The binder covered a largely helical surface of the target. At its center lay a greasy patch of leucines and small alanines, and around it sat charged residues of both signs, with a few polar loop residues at one edge. The target was a putative 2-succinyl-6-hydroxy-2,4-cyclohexadiene-1-carboxylate synthase from Alteromonadales, and the binder was a nanobody, a single antibody domain that grips with three variable loops and, here, part of its framework as well. Structures and outcomes alike came from a structure prediction model's reading of the interface; nothing was measured at the bench.

Target sequence: MLAYRCDGDSQRPVLVLLHGLLGDKDDWQAILPRLSRHFCCIALDLPGHGASPALEGDPDSSGFQRVVTHILSTLDELKINRFHLLGYSLGGRIALHLAQHLAKRSPERLLSLHLESCHPGLSDDAERAQRLEQDRRWQQKLLSLPITDFLALWYRQGVFASLSDAQRQRLIQKRAHNSPEALASIYLPTSLGQQADLAQLPGELTIPWHYYVGLQDDKFLALASAWQARQGISLTKVPKAGHNVHLAQPEAFCDALIANLRIQA

Starting nanobody sequence: QVQLQESGGGLVQAGGSLRLSCAASGTLPSNSIMGWYRQAPGKEREFVATITRDGIAAYADSVKGRFTISRDNAKNTVYLQMNSLKPEDTAVYYCAVLLWAFSGDMYWGQGTQVTVSS

Backbone model:
């Protein structure tokens, strides 16, 4: 069973929240007070994060189905039959796999899909192999460096360019409690190089779905804009936000989510 | 590994046109996205347009209908046709290539100055 927190009245519709790499269930704190007025919010710790156990199985094989199984087992134990789903970054990529699984097995369970700053999957096997090799090098750093040195390298990647030095230092300190061994159990199994190409999946769903991107996130804004042009996805662009939209602009993010769900303010 | 060279910038009066080009040297991964970003003095860099290898274009709202992005895959070159230019379009324009097979970053050109006088 994955660790979780519950915010909001249990009689309200359920919203399940999946954090990104290095995060935990408390990463949603800036939006939970407002969203819990409308939802029973269930924020999970992903395998290898927070208080959840490490992901078991072969670290060299895809782990997306194993993670989906753990999420669904946890929701079943909580007697959650129908839910809305929000995933950020890694959590968004997992949310896509969860949505794919449910579309085949129990389509009535998923009420809406909300994707924040996530990649739908590489379309080419050579690109997947190259990405997996790069992620192996990151895992070597994760396992060989002190966690704070690893985090300093991690948050200097271009996707985090919008962070100030002070914001970066706060994140390093906040993430320093992560176990490198526990994180390694999920890092390669959920690499973008292990991920299926799910770019077509949201268009095949019969449920509402939306994508959220920050205007300061050069790379993901370009990805989302191309996806919108090709397939007409529902795209919300948030000013003054980088990769982590719900952290950078929590009120604007909540406004967009509530509006996209057609909830009266 | 990938080097980008922009050209075609300059000074133009409002209502005029310019065409930017950017040639990539080296090997581009399949499915690469090429595009243009711009940065005005004192402002953050902003998205202008992107194009996929198979010709799917996307534009910022501020340039839609005035700018056209195109791509010549044989020459590894991306173009930005800028019509009906406004003083607000004054910026350094950067060519970019987006890569996902390598973690993290975009490749950026050196930039070309576009100045639109009233």

Residues were numbered sequentially along each chain. In the starting model, the third loop of the nanobody did much of the work. Its Trp100 packed on the target's His119, Leu122, Lys219, Phe220 and Leu223, while neighboring loop residues contacted Gln130, Gln134 and Lys219. The first loop reached the target's Ser123 and Asp124 through binder Asn31 and Ser30. In the second loop, Asp54 formed a salt bridge with target Arg230, and Ile56 packed on Ala229 and Arg230. The framework contributed too: Arg45 paired with target Asp218, and Phe47 lay on Leu221 and Ser225.

The first variant carried Trp100→Glu, in the third loop. It was a poorer predicted binder than the starting design, which stayed the running best. Trp100 had packed across five target residues, and its backbone had hydrogen-bonded to Arg131. Glu100 kept only a loose contact with Lys219. Nearby, Leu99 lost its backbone hydrogen bond to Lys219, though Leu98 gained packing on Leu223. The likely reason is that a smaller, charged side chain could not replace the broad aromatic surface of tryptophan, even with a lysine of opposite charge close by.

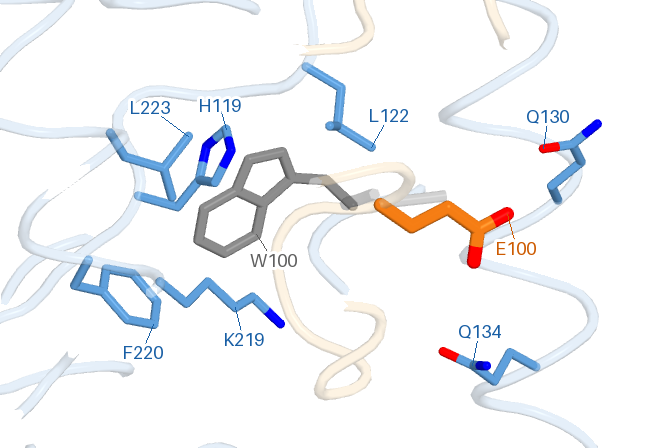
Trp100→Glu in close-up, with the old side chain in gray, the new one in orange and target residues His119, Leu122, Gln130, Gln134, Lys219, Phe220 and Leu223 in blue. The close-ups each come from a single predicted structure, whose polar contacts are dashed; some don't hold up in repeat predictions, and the text doesn't count them.

Next came Leu98→Lys, two positions earlier in the same loop. This swap was predicted to weaken binding severely, and it was not kept. Leu98 had packed on the target's Lys219. With Lys98 the model gave no placement of the nanobody firm enough to read contacts from, so the loss cannot be traced to any one of them. Putting a positive charge where the binder had met a lysine through a greasy side chain probably caused repulsion.

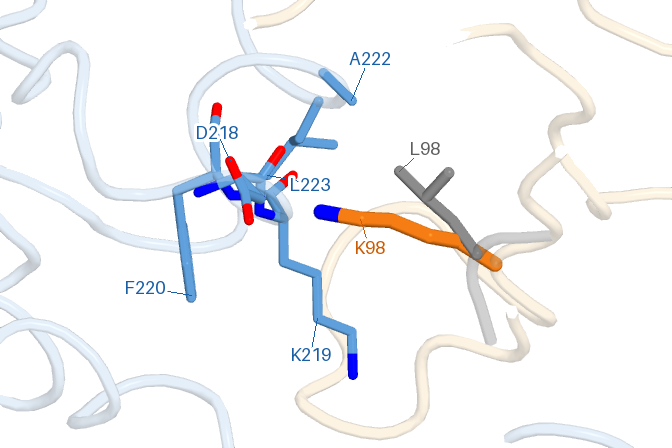
Leu98→Lys in close-up, with the variant laid onto the earlier design's pose and target residues Asp218, Lys219, Phe220, Ala222 and Leu223 drawn.

The third variant, Ser103→Asp, also changed the third loop. It was a better predicted binder and became the running best. Ser103 had offered a backbone hydrogen bond to target Gln134. Asp103 hydrogen-bonded to Gln134 and Trp138 and packed on both, as well as on Gln157. Elsewhere, binder Thr50 gained packing on Ala222. The new acid did sit near a like charge, Asp135, but its added polar contacts may have outweighed that cost.

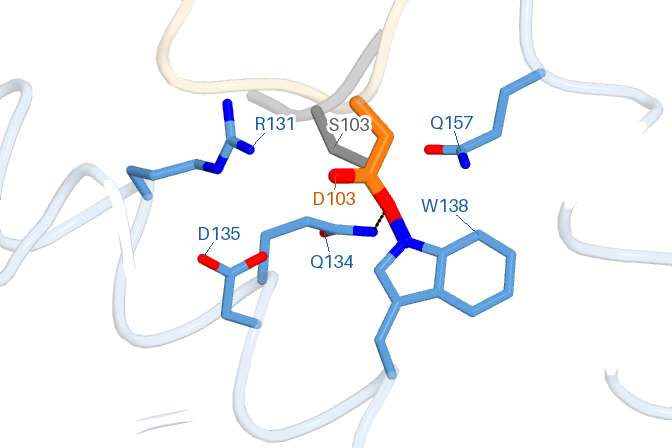
Ser103→Asp in close-up, with target residues Arg131, Gln134, Asp135, Trp138 and Gln157.

Pro29→Gly turned to the first loop. Predicted binding was essentially unchanged, so the running best stood. Both Pro29 and Gly29 made only slight contact with target Glu127. Around them the contacts shifted: Asn31 packed on Leu122 and gained a backbone hydrogen bond to Glu127, and Ala101 packed on Glu127, while Leu98 lost its packing on Ala222. These gains and losses may have offset one another.

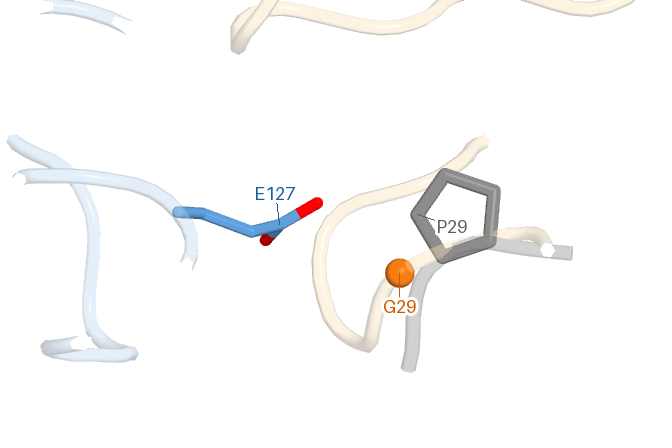
Pro29→Gly in close-up, with target residue Glu127.

One position along, the swap was Ser30→Asn. The variant came out level with the running best and was not carried forward. Ser30 had hydrogen-bonded to target Asp124, whereas Asn30 only grazed it. That the loss left the prediction unmoved suggests this single polar contact, at the edge of the interface, carried little weight.

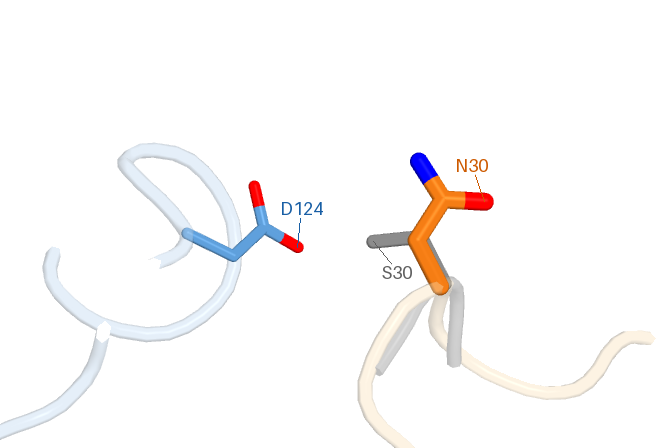
Ser30→Asn in close-up, with target residue Asp124.

Asp105→Lys reversed a charge in the third loop. It was a far poorer predicted binder, and the running best was retained. The direct contacts hardly explain so large a drop: Asp105 had touched Gly158 and Lys219 only lightly, and Lys105 still touched Lys219 lightly. Charge offers a plausible reason, since the swap replaced an acid near the target's lysine with a second positive group.

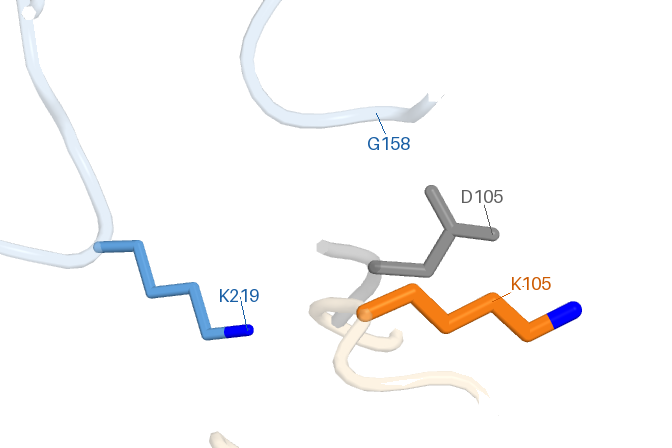
Asp105→Lys in close-up, with target residues Gly158 and Lys219.

Phe102→Pro, again in the third loop, was predicted to weaken binding by a wide margin, and it too was set aside. Phe102 had made only light contact with Gln134 and Lys219, and Pro102 in fact packed on Gln134. The contacts at this position therefore do not account for the loss. Proline restricts the backbone, so the swap may have disturbed the shape of the loop that also carries Trp100.

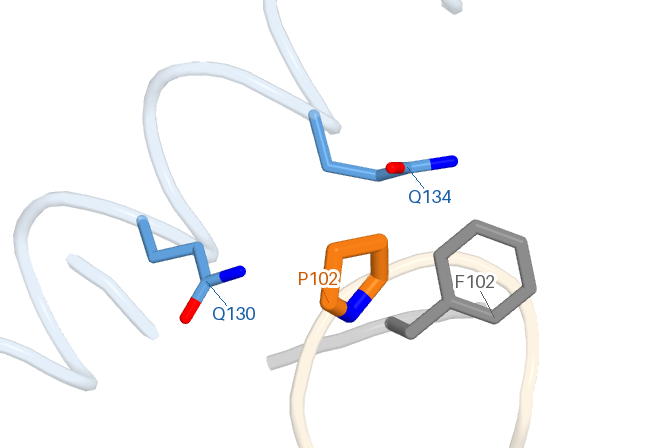
Phe102→Pro in close-up, with target residues Gln130 and Gln134.

Position 29 came up again with Pro29→Asn. The result was a tie with the running best, which did not change. Where Pro29 had brushed against target Glu127, Asn29 formed a hydrogen bond to it. An added polar contact on this exposed, charged edge evidently made little difference to the prediction, in keeping with the indifference to glycine at the same place.

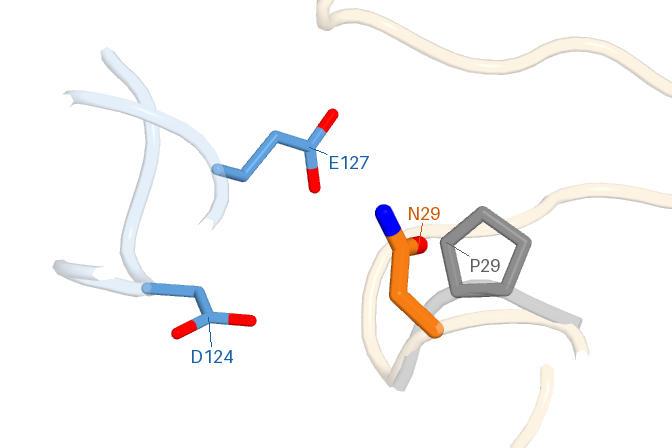
Pro29→Asn in close-up, with target residues Asp124 and Glu127.

Asn31→Arg placed a long, positively charged side chain at the tip of the first loop. It gave no predicted change, and Asn31 stayed. The hydrogen bond to target Ser123 survived, and Arg31 also packed on Asp124. Opposite charges should suit each other there, yet the extra contact brought no visible benefit.

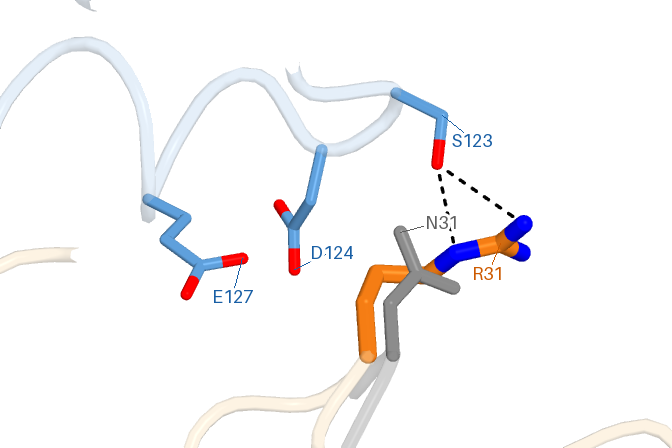
Asn31→Arg in close-up, with target residues Ser123, Asp124 and Glu127.

The next variant returned to position 98 with Leu98→Val. It was predicted to strengthen binding and became the running best, now carrying Asp103 and Val98 together. Leu98 had packed on Lys219 and Ala222; Val98 packed on Lys219 alone. A count of neighbors would not have forecast the gain. Valine keeps the greasy character that lysine lacked, and its smaller size may have fitted the spot better, but the contacts do not settle the matter.

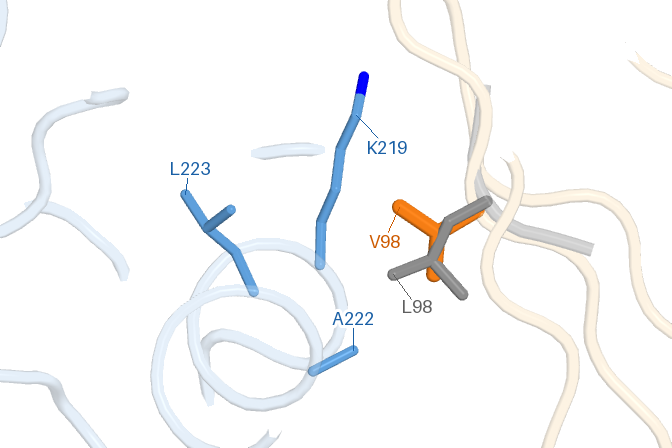
Leu98→Val in close-up, with target residues Lys219, Ala222 and Leu223.

In the first loop, Ile33→Tyr followed. This was a better predicted binder than the running best and took its place. Ile33 had only skimmed Ala222, Leu223 and Ala226, while Tyr33 packed on all three. Binder Phe47 also gained packing on Ala222. The larger aromatic side chain probably covered more of this greasy helical patch.

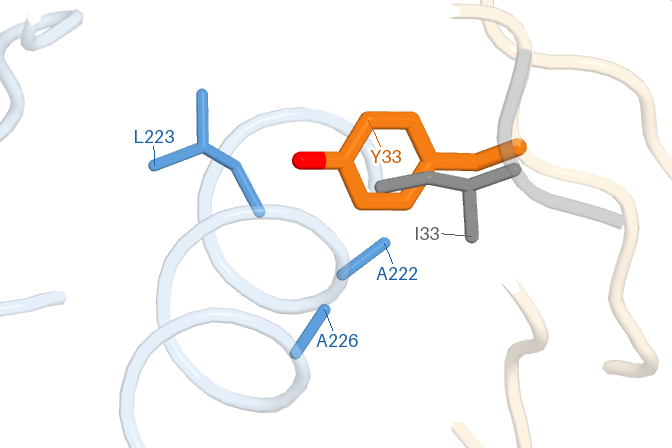
Ile33→Tyr in close-up, with target residues Ala222, Leu223 and Ala226.

Asn31→Asp then put an acid at the tip of the first loop. The prediction held steady, and the running best remained in place. In that design Asn31 packed on Leu122 and Glu127 and hydrogen-bonded to Ser123 and Glu127. Asp31 kept the packing, the hydrogen bonding to Ser123 and a backbone hydrogen bond to Glu127, but its charge sat close to that of Glu127. Phe102 gained packing on Gln134, and both it and Asp103 gained backbone hydrogen bonds to Lys219. The retained and added contacts may have balanced the like charges.

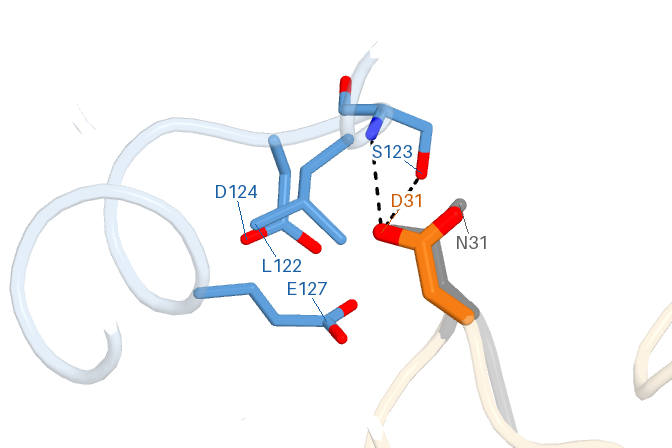
Asn31→Asp in close-up, with target residues Leu122, Ser123, Asp124 and Glu127.

Thr52→Ile tested the second loop. It was neither a better nor a poorer predicted binder, and Thr52 was kept. Thr52 had lightly touched Ala226 and Arg230; Ile52 packed on Ala226. Matching one greasy side chain to a small alanine apparently added too little to register.

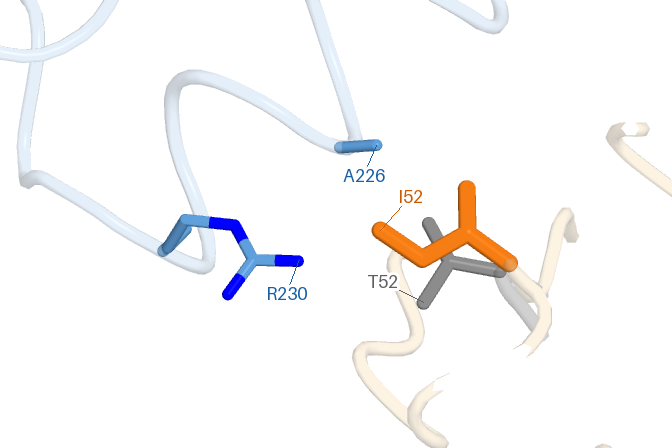
Thr52→Ile in close-up, with target residues Ala226 and Arg230.

Ser30→Asn appeared a second time, now on the improved background. Once more the variant matched the running best without displacing it. This time Asn30 kept the hydrogen bond to target Asp124 that Ser30 had made. Both are small, uncharged polar residues, which fits their interchangeability here.

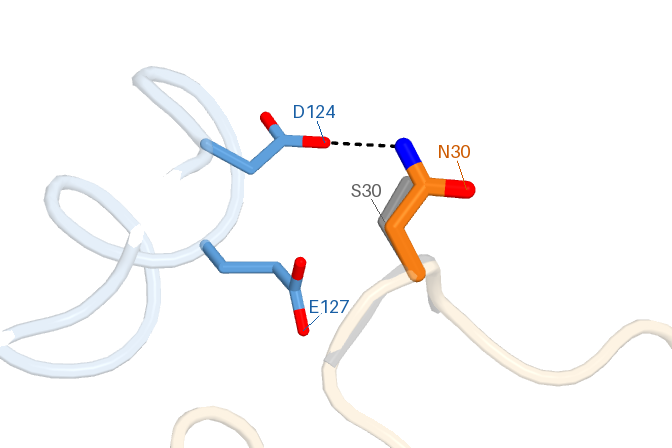
Ser30→Asn on the later background in close-up, with target residues Asp124 and Glu127.

Asp103→Gly removed the side chain introduced earlier at that position. Predicted binding stayed about the same, and Asp103 was retained. In the current model Asp103 held Gln134 only through a backbone hydrogen bond; its earlier side-chain contacts were no longer present. Gly103 lost that bond and lightly touched Arg131, Gln134, Gln157 and Lys219. The acid's benefit therefore seems to have depended on the surrounding design.

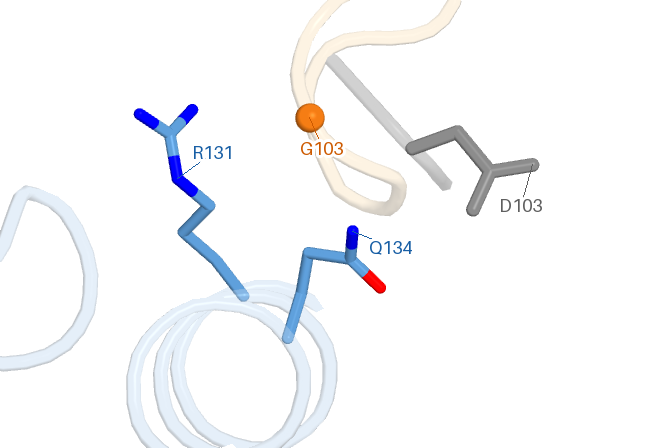
Asp103→Gly in close-up, with target residues Arg131 and Gln134.

The last variant, Gly104→His, added a bulky ring beside it. It ranked level with the running best and was not adopted. Gly104 had made backbone hydrogen bonds to Gln134 and Lys219, and His104 held no steady contact with the target. Meanwhile, neighboring Asp105 packed on Lys219 and formed a salt bridge with it, which may have made up for the loss.

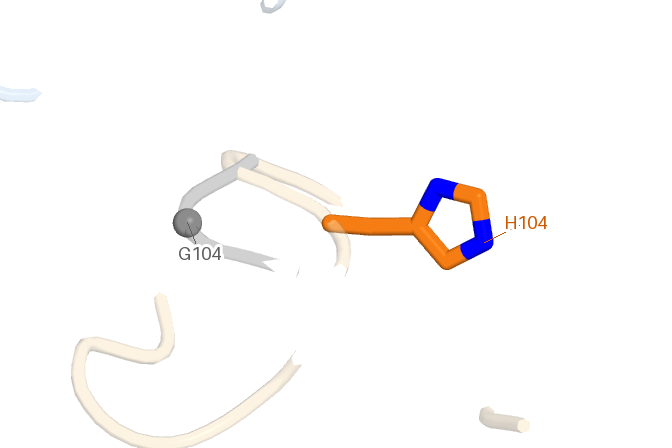
Gly104→His in close-up, with the old binder laid onto the new pose and no target residue close enough to be drawn.

The overall best was thus the variant that combined Ser103→Asp, Leu98→Val and Ile33→Tyr. It was a far better predicted binder than the starting design, and its interface was modelled with confidence.

Final nanobody sequence: QVQLQESGGGLVQAGGSLRLSCAASGTLPSNSYMGWYRQAPGKEREFVATITRDGIAAYADSVKGRFTISRDNAKNTVYLQMNSLKPEDTAVYYCAVVLWAFDGDMYWGQGTQVTVSS

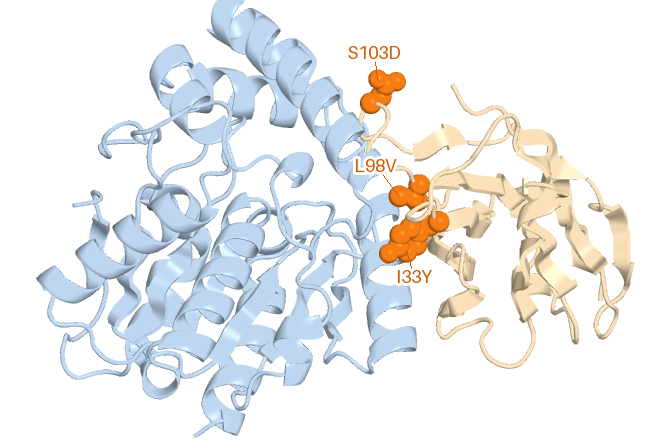
The whole final complex, with the target in pale blue, the binder in pale orange and the side chains that differ from the start as orange spheres.

Taken together, the predictions favored a binder that covers this target's greasy helical patch and respects the charges around it. At position 33 they favored a large aromatic, tyrosine, against Ala222, Leu223 and Ala226. At position 100 they favored tryptophan over glutamate, in the pocket of contacts around Leu122, Lys219 and Leu223. Position 98 called for a compact, greasy side chain: valine ranked above leucine, and lysine fell far behind. Near target Lys219, added positive charge was best avoided, as the lysine swaps at 98 and 105 both suggested, and proline at 102 was also strongly disfavored. Aspartate at 103 helped when it replaced serine, but glycine later did as well, so an acid there looks useful rather than essential. Positions 29, 30, 31, 52 and 104 tolerated every swap made, which marks them as poor places to expect large gains from similar changes. The framework and second-loop contacts, including Arg45 with Asp218 and Asp54 with Arg230, were never varied; their opposite charges make sense, but their importance remains untested.